How do you grip a surface that mixes opposite charges with nonpolar patches? This site on a bacterial HPr domain-containing protein sets arginines and acidic side chains among alanines and tyrosines, so a binder must offer each something to replace the water it displaces.

Target sequence: MTSKEFVIINPTGFHTRPIRALVDTATDDYPDCEVKIIKGDRSINGKSLIHMLTLGVKYQDKITVEVTGAREVEALDRLGAYLEAIYKE

Starting antibody Fv: VH: QVQLVQSGAEVKKPGSSVKVSCKASGGDFDSLRISWVRQAPGQGLEYLGWIEQLPPFKKYNEKFKGRVTITADKSTSTAYMELSSLRSEDTAVYYCARSNGPGPGGRGLEYWGQGTMVTVSS VL: DVVMTQSPLSLPVTLGQPASISCRSSQSLSMSDGNGFLYWFQQRPGQSPRRLIYKGSNRDSGVPDRFSGSGSGTDFTLKISRVEAEDVGVYYCMQSFVNPYTFGQGTKLEIK

The predicted pose of the binder on its target:
Amino acid sequence: MTSKEFVIINPTGFHTRPIRALVDTATDDYPDCEVKIIKGDRSINGKSLIHMLTLGVKYQDKITVEVTGAREVEALDRLGAYLEAIYKE
Amino acid sequence: QVQLVQSGAEVKKPGSSVKVSCKASGGDFDSLRISWVRQAPGQGLEYLGWIEQLPPFKKYNEKFKGRVTITADKSTSTAYMELSSLRSEDTAVYYCARSNGPGPGGRGLEYWGQGTMVTVSS
Amino acid sequence: DVVMTQSPLSLPVTLGQPASISCRSSQSLSMSDGNGFLYWFQQRPGQSPRRLIYKGSNRDSGVPDRFSGSGSGTDFTLKISRVEAEDVGVYYCMQSFVNPYTFGQGTKLEIK
Repeated sequence: MTSKEFVIINPTGFHTRPIRALVDTATDDYPDCEVKIIKGDRSINGKSLIHMLTLGVKYQDKITVEVTGAREVEALDRLGAYLEAIYKE
Repeated sequence: QVQLVQSGAEVKKPGSSVKVSCKASGGDFDSLRISWVRQAPGQGLEYLGWIEQLPPFKKYNEKFKGRVTITADKSTSTAYMELSSLRSEDTAVYYCARSNGPGPGGRGLEYWGQGTMVTVSS
Repeated sequence: DVVMTQSPLSLPVTLGQPASISCRSSQSLSMSDGNGFLYWFQQRPGQSPRRLIYKGSNRDSGVPDRFSGSGSGTDFTLKISRVEAEDVGVYYCMQSFVNPYTFGQGTKLEIK
């Protein structure tokens, strides 16, 4: 198991489009890994589009990504990159 | 409507390199995964690798590691596949295809380019 | 690499009759909840491949409902309920569970 905390730097937060991209990547590219997304007291499945959409990730939120599996280090790096990327509007 | 238009056919000598282009139109290039697949004459499909732009990432079929390079140019919305140290066994049609980017409709090679014939002969 | 084995490799069919193509993987393509790592493609003569089925059983837009995908684990099937002349071509399964993605060897469907 590996984890890292990310501070959301996008002024518009983490929107539906990058959420879908993160969920699709976790689901389709890392079937060998379990992915948890943690915001405050909430811990949700990073492969669940509905849970990710309802999490309400906003500018300056602290989000922890926790990955367990054979490729957990690669998956954490890649999934974290979605949270760190700057998205155009 | 998404379109993938590839560069024209090429004839190459053994030991040389080839670079095939794939221009994407329609949709957001930053959100696309562009995959490369080849098909030798009379044979099946073989996956080479893929590239994504935002965040940037690529993955190769390890069979081709060291000989294949996949790149992209955001300013022209074009992906490239370069295969070096060509052999006669590399004679094939090379396809680009859009794969697993963000969006509805799922994943895996949804839209395909027209293909680029690469012939390696002396 | 995951080996994908298709059967049959040649499939002559009478117009209007059903057709069934089998695809077997050398390891399970399912985790807890399904067969989302299996795809089917059609390649008509002289054309690029076209995706028919994604994530095991989902038809792409514009694909006739006579096509259906099913299966789980290591065994997957593409069915055509009533073969039409336009269905001639080579059919490939593909797995996306393990890198590199791999294809079956293809099934050539012909009208007899």

Residues are numbered sequentially along each chain, not by an antibody convention. Every verdict on binding comes from a prediction of the interface, so structures and outcomes alike are computed, not measured. Each step edits the incumbent, the best design so far.

## Step 1: heavy-chain Phe57Leu

Heavy-chain Phe57, in CDR-H2, rests against target Arg78. Would Phe57Leu be a setback?

Yes, predicted binding worsens, and the start remains the incumbent. Leucine meets target Arg78 and Ala81, but heavy-chain Arg33 loses its salt bridge to target Asp29. A flat ring may support the target arginine better than a branched side chain.

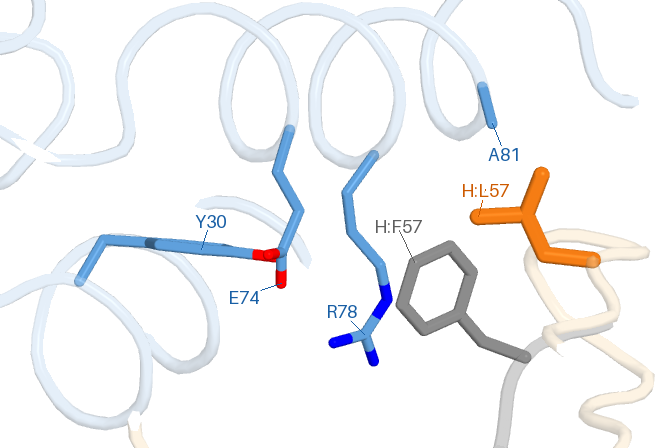
Heavy-chain Phe57Leu, with the old side chain gray, the new one orange, and target Tyr30, Glu74, Arg78 and Ala81 blue. In every panel, a dashed line is a polar contact in that particular model; some don't hold up in repeat predictions, and the text doesn't count them.

## Step 2: heavy-chain Glu52Leu

Heavy-chain Glu52 forms a salt bridge with that same target Arg78. Could you say whether Glu52Leu improves affinity?

No, predicted affinity drops, so glutamate stays. Leucine only grazes target Tyr82, and leaving the arginine without this counter-charge is the likely cost.

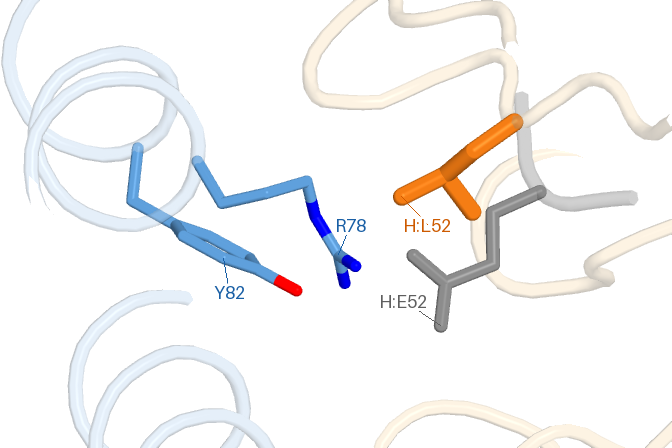
Heavy-chain Glu52Leu beside target Arg78 and Tyr82.

## Step 3: heavy-chain Ser31Asp

Heavy-chain Ser31, in CDR-H1, just brushes target Arg17. Plainly put, does Ser31Asp help or harm?

It helps predicted binding and joins the incumbent. Aspartate turns a glancing contact into a salt bridge with target Arg17, which probably explains the gain. Elsewhere, heavy-chain Phe57 now reaches target Glu74, and heavy-chain Arg107 hydrogen-bonds to target Thr25.

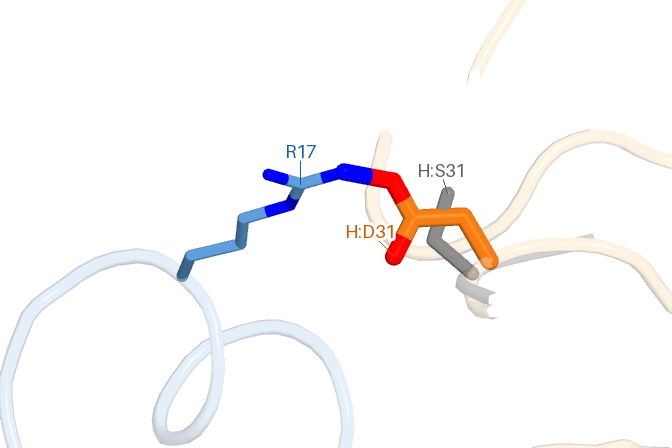
Heavy-chain Ser31Asp beside target Arg17.

## Step 4: heavy-chain Arg33Trp/Pro55Leu

Heavy-chain Arg33 pairs with target Asp29 while lying near the like charge of target Arg78; heavy-chain Pro55 sits against target Ala81 and Tyr82. Before Arg33Trp/Pro55Leu goes on the order sheet, does it hurt binding?

Yes, predicted binding suffers badly, and the incumbent stands. The complex cannot be modelled reliably, so there are no new contacts to read. A lost salt bridge or added bulk could be responsible, but neither edit can be singled out.

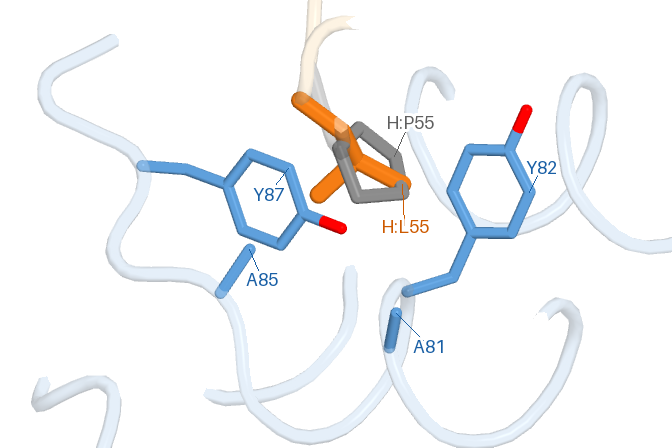
Heavy-chain Pro55Leu with target Ala81, Tyr82, Ala85 and Tyr87.

## Step 5: light-chain Ser96Ile

Light-chain Ser96, in CDR-L3, has only faint contact with target Asp28. Would Ser96Ile move the binder backward?

No, the prediction is more like standing still, and serine stays. Isoleucine finds no lasting partner, and heavy-chain Arg107 stops leaning on target Asp28. The edited position seems to contribute little directly.

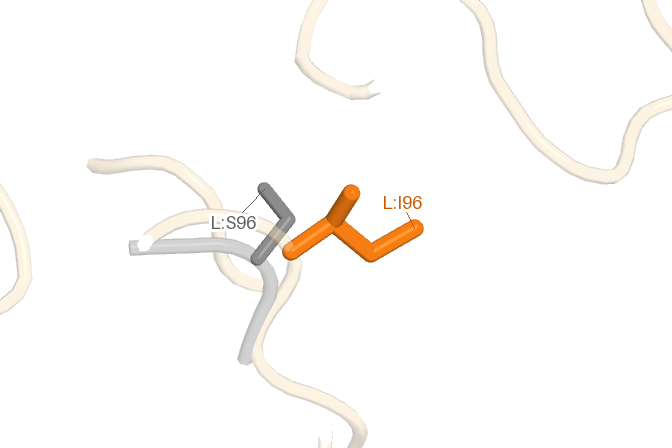
Light-chain Ser96Ile, with the old binder laid onto the new pose and no target residue near enough to draw.

## Step 6: heavy-chain Phe57Glu

Heavy-chain Phe57 lies across target Glu74 and Arg78. Can you tell whether Phe57Glu improves affinity?

No, computed affinity falls, and the edit is dropped. Glutamate touches target Arg78 without forming a salt bridge and loses contact with target Glu74. An acid near another acid is probably a poor exchange for the ring's broad surface.

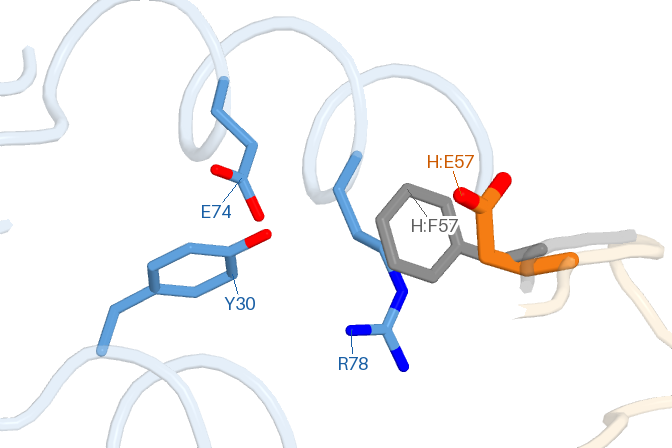
Heavy-chain Phe57Glu with target Tyr30, Glu74 and Arg78.

## Step 7: heavy-chain Phe57Leu

This edit returns on an incumbent that carries heavy-chain Asp31, where the ring covers both target Glu74 and Arg78. Does Phe57Leu help or harm here?

It harms predicted binding greatly and is set aside. Leucine again meets target Arg78 and Ala81, but the antibody shifts. CDR-H3 gains contacts, while heavy-chain Trp50 leaves target Arg78 and heavy-chain Arg33 loses its bridge to target Asp29. The ring may help hold its neighbours in register.

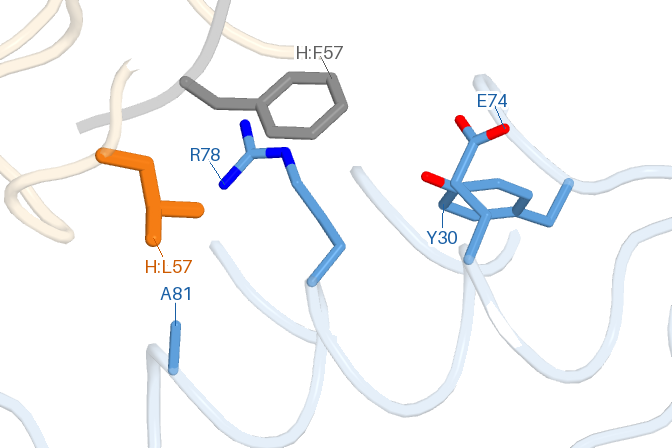
Heavy-chain Phe57Leu among target Tyr30, Glu74, Arg78 and Ala81.

## Step 8: heavy-chain Pro55Trp/Phe57Gln

Heavy-chain Pro55 contacts target Ala81 and Tyr82, and heavy-chain Phe57 contacts target Glu74 and Arg78. Before you order Pro55Trp/Phe57Gln, does it hurt?

Yes, modelled binding suffers severely, and neither edit is kept. Tryptophan spreads over target Arg17, Pro18, Ala21, Tyr82 and Tyr87, while glutamine hydrogen-bonds to the side chain and backbone of target Arg78. These contacts do not explain the loss, though removing the phenylalanine has been costly before.

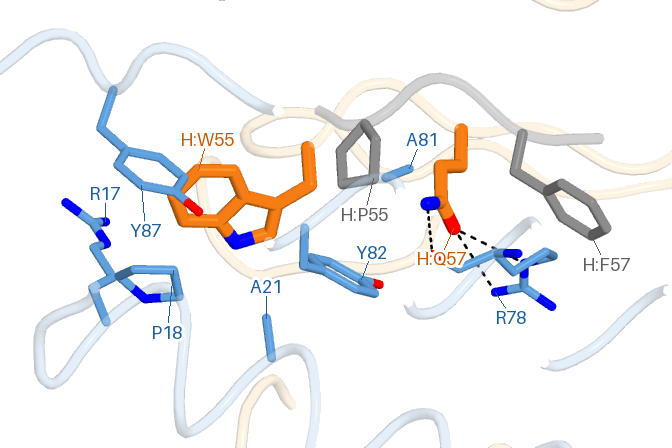
Heavy-chain Pro55Trp/Phe57Gln with target Arg17, Pro18, Ala21, Arg78, Ala81, Tyr82 and Tyr87.

## Step 9: heavy-chain Lys59Glu

Heavy-chain Lys59 makes a salt bridge with target Glu74. Would reversing its charge with Lys59Glu lose ground?

No, predicted binding hardly moves, and the incumbent keeps lysine. Two acids now sit close together, and heavy-chain Phe57 slips off target Glu74. Perhaps water screens these charges; a modelled salt bridge need not be an important one.

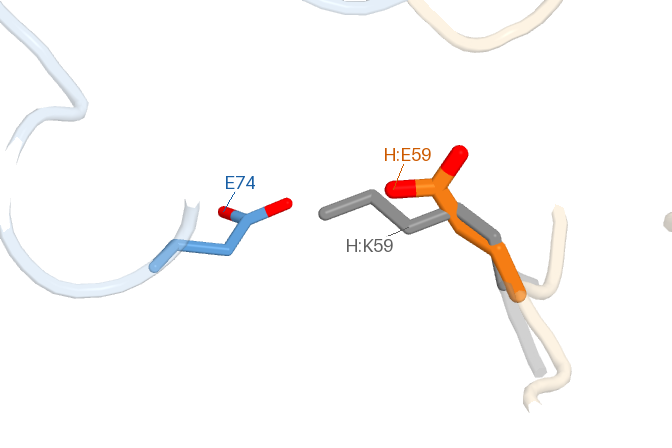
Heavy-chain Lys59Glu beside target Glu74.

## Step 10: light-chain Phe97Tyr

Light-chain Phe97 rests on target Pro31. Would you say Phe97Tyr improves affinity?

No, predicted affinity declines, so phenylalanine remains. Tyrosine lies against target Asp32 and Arg71 instead, and the binder shifts, losing the hydrogen bond from heavy-chain Arg107 to target Thr25. The added hydroxyl may fit poorly where a plain ring meets the nonpolar proline.

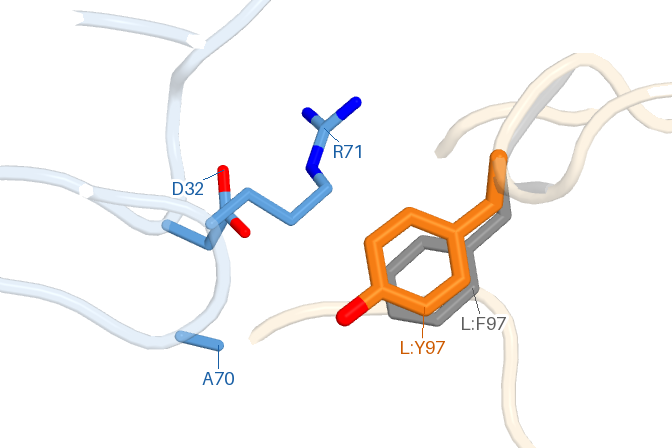
Light-chain Phe97Tyr with target Asp32, Ala70 and Arg71, the old binder laid onto the new pose.

## Step 11: heavy-chain Leu54Asn

Heavy-chain Leu54 leans on target Tyr87. Does Leu54Asn help or harm?

Neither, really, in the prediction, and leucine stays. Asparagine skims target Tyr82, Ala85, Ile86 and Tyr87, suggesting that firm nonpolar contact here is dispensable.

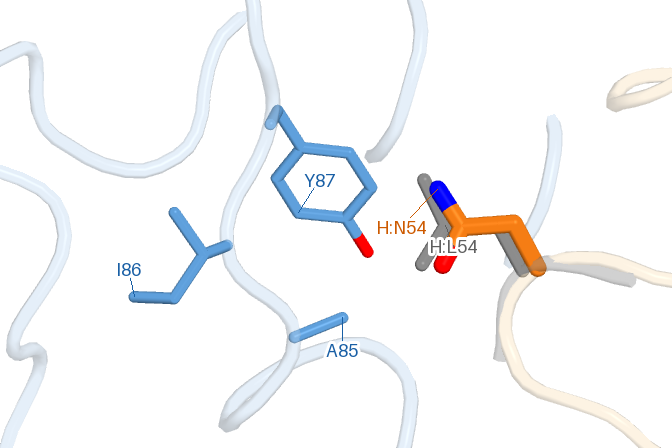
Heavy-chain Leu54Asn near target Ala85, Ile86 and Tyr87.

## Step 12: heavy-chain Gly103Val/light-chain Phe37Tyr

Heavy-chain Gly103 hydrogen-bonds through its backbone to target Asp24, and light-chain Phe37 lies against target Asp28 and Pro31. Before Gly103Val/Phe37Tyr is ordered, does it hurt binding?

No, it is predicted to be essentially neutral, and the incumbent is unchanged. Valine gives up the backbone bond, while tyrosine keeps the ring's contacts and bonds to the backbone of target Thr27. Loss and gain may cancel, or both may be small.

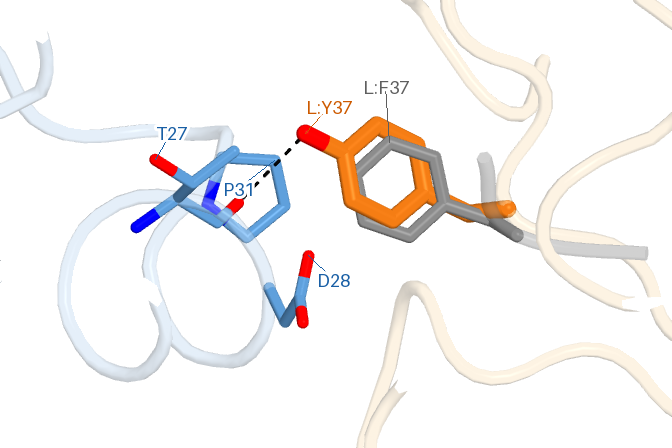
Light-chain Phe37Tyr with target Thr27, Asp28 and Pro31.

## Step 13: heavy-chain Pro55Val/Phe57Met

Heavy-chain Pro55 and Phe57 together cover target Glu74, Arg78, Ala81 and Tyr82. Would Pro55Val/Phe57Met, which keeps both nonpolar, be a move backward?

Yes, computed binding worsens, and the pair is discarded. Valine retains target Ala81 and Tyr82; methionine touches target Arg78 and Tyr82 but misses Glu74. Shape seems to matter beyond greasiness, although the two effects cannot be separated.

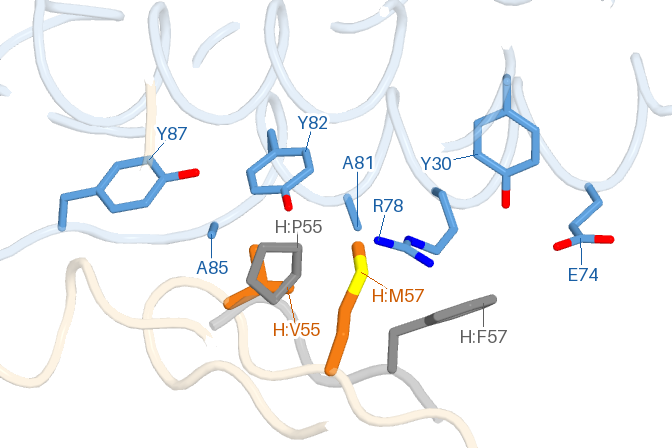
Heavy-chain Pro55Val/Phe57Met with target residues including Glu74, Arg78, Ala81 and Tyr82.

## Step 14: heavy-chain Pro102Tyr

Heavy-chain Pro102, in CDR-H3, sits on target Arg20 and Ala21. Could you judge whether Pro102Tyr improves affinity?

Yes, predicted affinity improves, giving a new incumbent. Tyrosine keeps those contacts, extends to target Asp24 and hydrogen-bonds to target Arg17. The larger ring probably covers this helix face more fully.

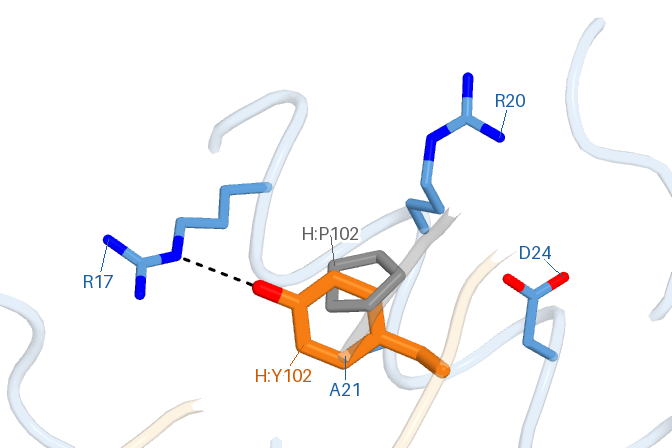
Heavy-chain Pro102Tyr with target Arg17, Arg20, Ala21 and Asp24.

## Step 15: heavy-chain Gly101Val/light-chain Gly36Ile

Heavy-chain Gly101 grazes target Thr25, while light-chain Gly36 has no consistent target partner. Simply put, does Gly101Val/Gly36Ile help or harm?

It helps modelled binding, and both edits enter the incumbent. Valine lightly brushes target Arg17, Ala21, Asp24, Thr25 and Tyr82, and isoleucine makes no lasting contact. Elsewhere, light-chain Asn35 gains a hydrogen bond to target Asp28, and light-chain Phe97 a backbone one to target Arg71. Replacing flexible glycines may steady the loops, but neither edit can claim the credit alone.

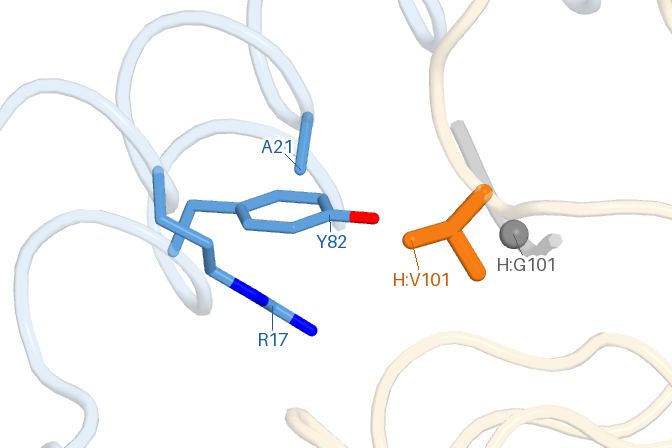
Heavy-chain Gly101Val near target Arg17, Ala21 and Tyr82.

## Step 16: heavy-chain Gly103Asp/Gly106Ala

The backbone of heavy-chain Gly103 bonds to target Asp24, and heavy-chain Gly106 just reaches target Asp28. Before Gly103Asp/Gly106Ala joins an order, does it hurt?

Yes, predicted binding suffers, so both glycines stay. Neither replacement holds on to the target, and heavy-chain Tyr102 comes away from target Arg20 and Asp24. Repulsion between acids or an altered loop shape could be the cause.

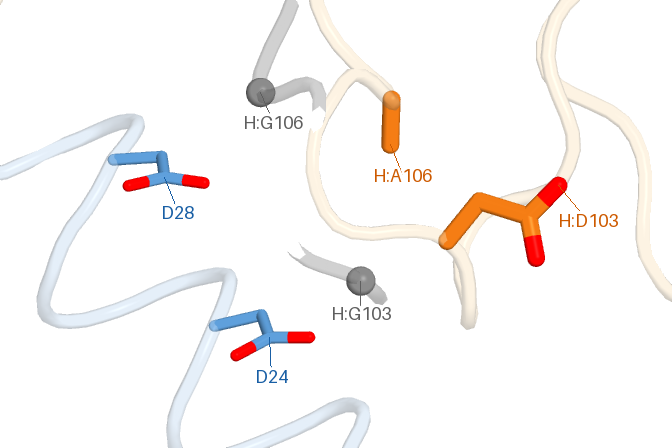
Heavy-chain Gly103Asp/Gly106Ala with target Asp24 and Asp28.

## Step 17: heavy-chain Tyr102Phe

In the incumbent, heavy-chain Tyr102 lies over target Arg20, Ala21 and Asp24. Would Tyr102Phe set the binder back?

No, predicted binding holds about level, and tyrosine is retained. Phenylalanine covers the same residues plus target Arg17, suggesting that the ring matters more than the hydroxyl.

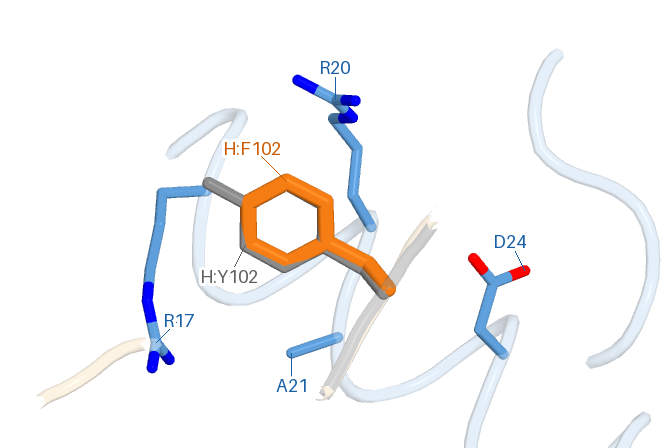
Heavy-chain Tyr102Phe with target Arg17, Arg20, Ala21 and Asp24.

## What this target wants

The best design of the series carries heavy-chain Ser31Asp/Gly101Val/Pro102Tyr and light-chain Gly36Ile. It is predicted to bind far better than the start, with a confidently modelled interface.

Final sequence: VH: QVQLVQSGAEVKKPGSSVKVSCKASGGDFDDLRISWVRQAPGQGLEYLGWIEQLPPFKKYNEKFKGRVTITADKSTSTAYMELSSLRSEDTAVYYCARSNVYGPGGRGLEYWGQGTMVTVSS VL: DVVMTQSPLSLPVTLGQPASISCRSSQSLSMSDGNIFLYWFQQRPGQSPRRLIYKGSNRDSGVPDRFSGSGSGTDFTLKISRVEAEDVGVYYCMQSFVNPYTFGQGTKLEIK

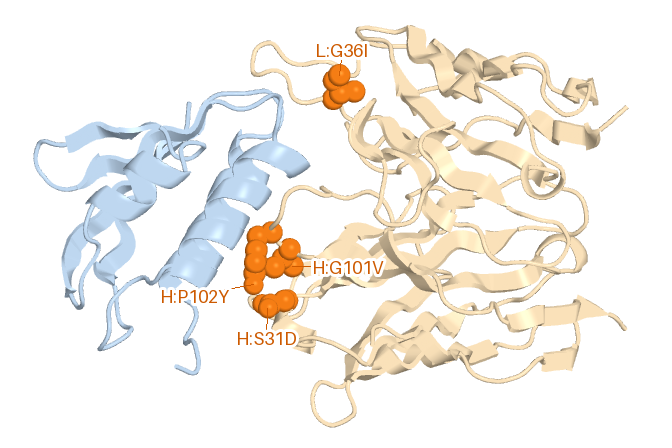
The whole final complex, with the target pale blue, the binder pale orange, and side chains that differ from the start as orange spheres.

The predictions favor acids facing two target arginines: heavy-chain Asp31 for Arg17 and heavy-chain Glu52 for Arg78. Target Asp28 and Asp29 are met by heavy-chain Arg33 and Arg107 and light-chain Lys55, though no step tests these bases alone.

They also favor well-placed rings: phenylalanine at heavy-chain 57 against target Arg78, phenylalanine at light-chain 97 against target Pro31, and tyrosine or phenylalanine at heavy-chain 102 along target Arg20, Ala21 and Asp24. Heavy-chain Val101 and light-chain Ile36 are favored as a pair, while heavy-chain 54 and 59 and light-chain 96 tolerate the replacements tried.

They argue against removing the ring at heavy-chain 57 or the acid at heavy-chain 52, adding a hydroxyl at light-chain 97, or making heavy-chain Gly103Asp/Gly106Ala. Keeping heavy-chain Pro55 is the cautious choice, since every variant lacking it is predicted to bind worse, though always alongside another edit.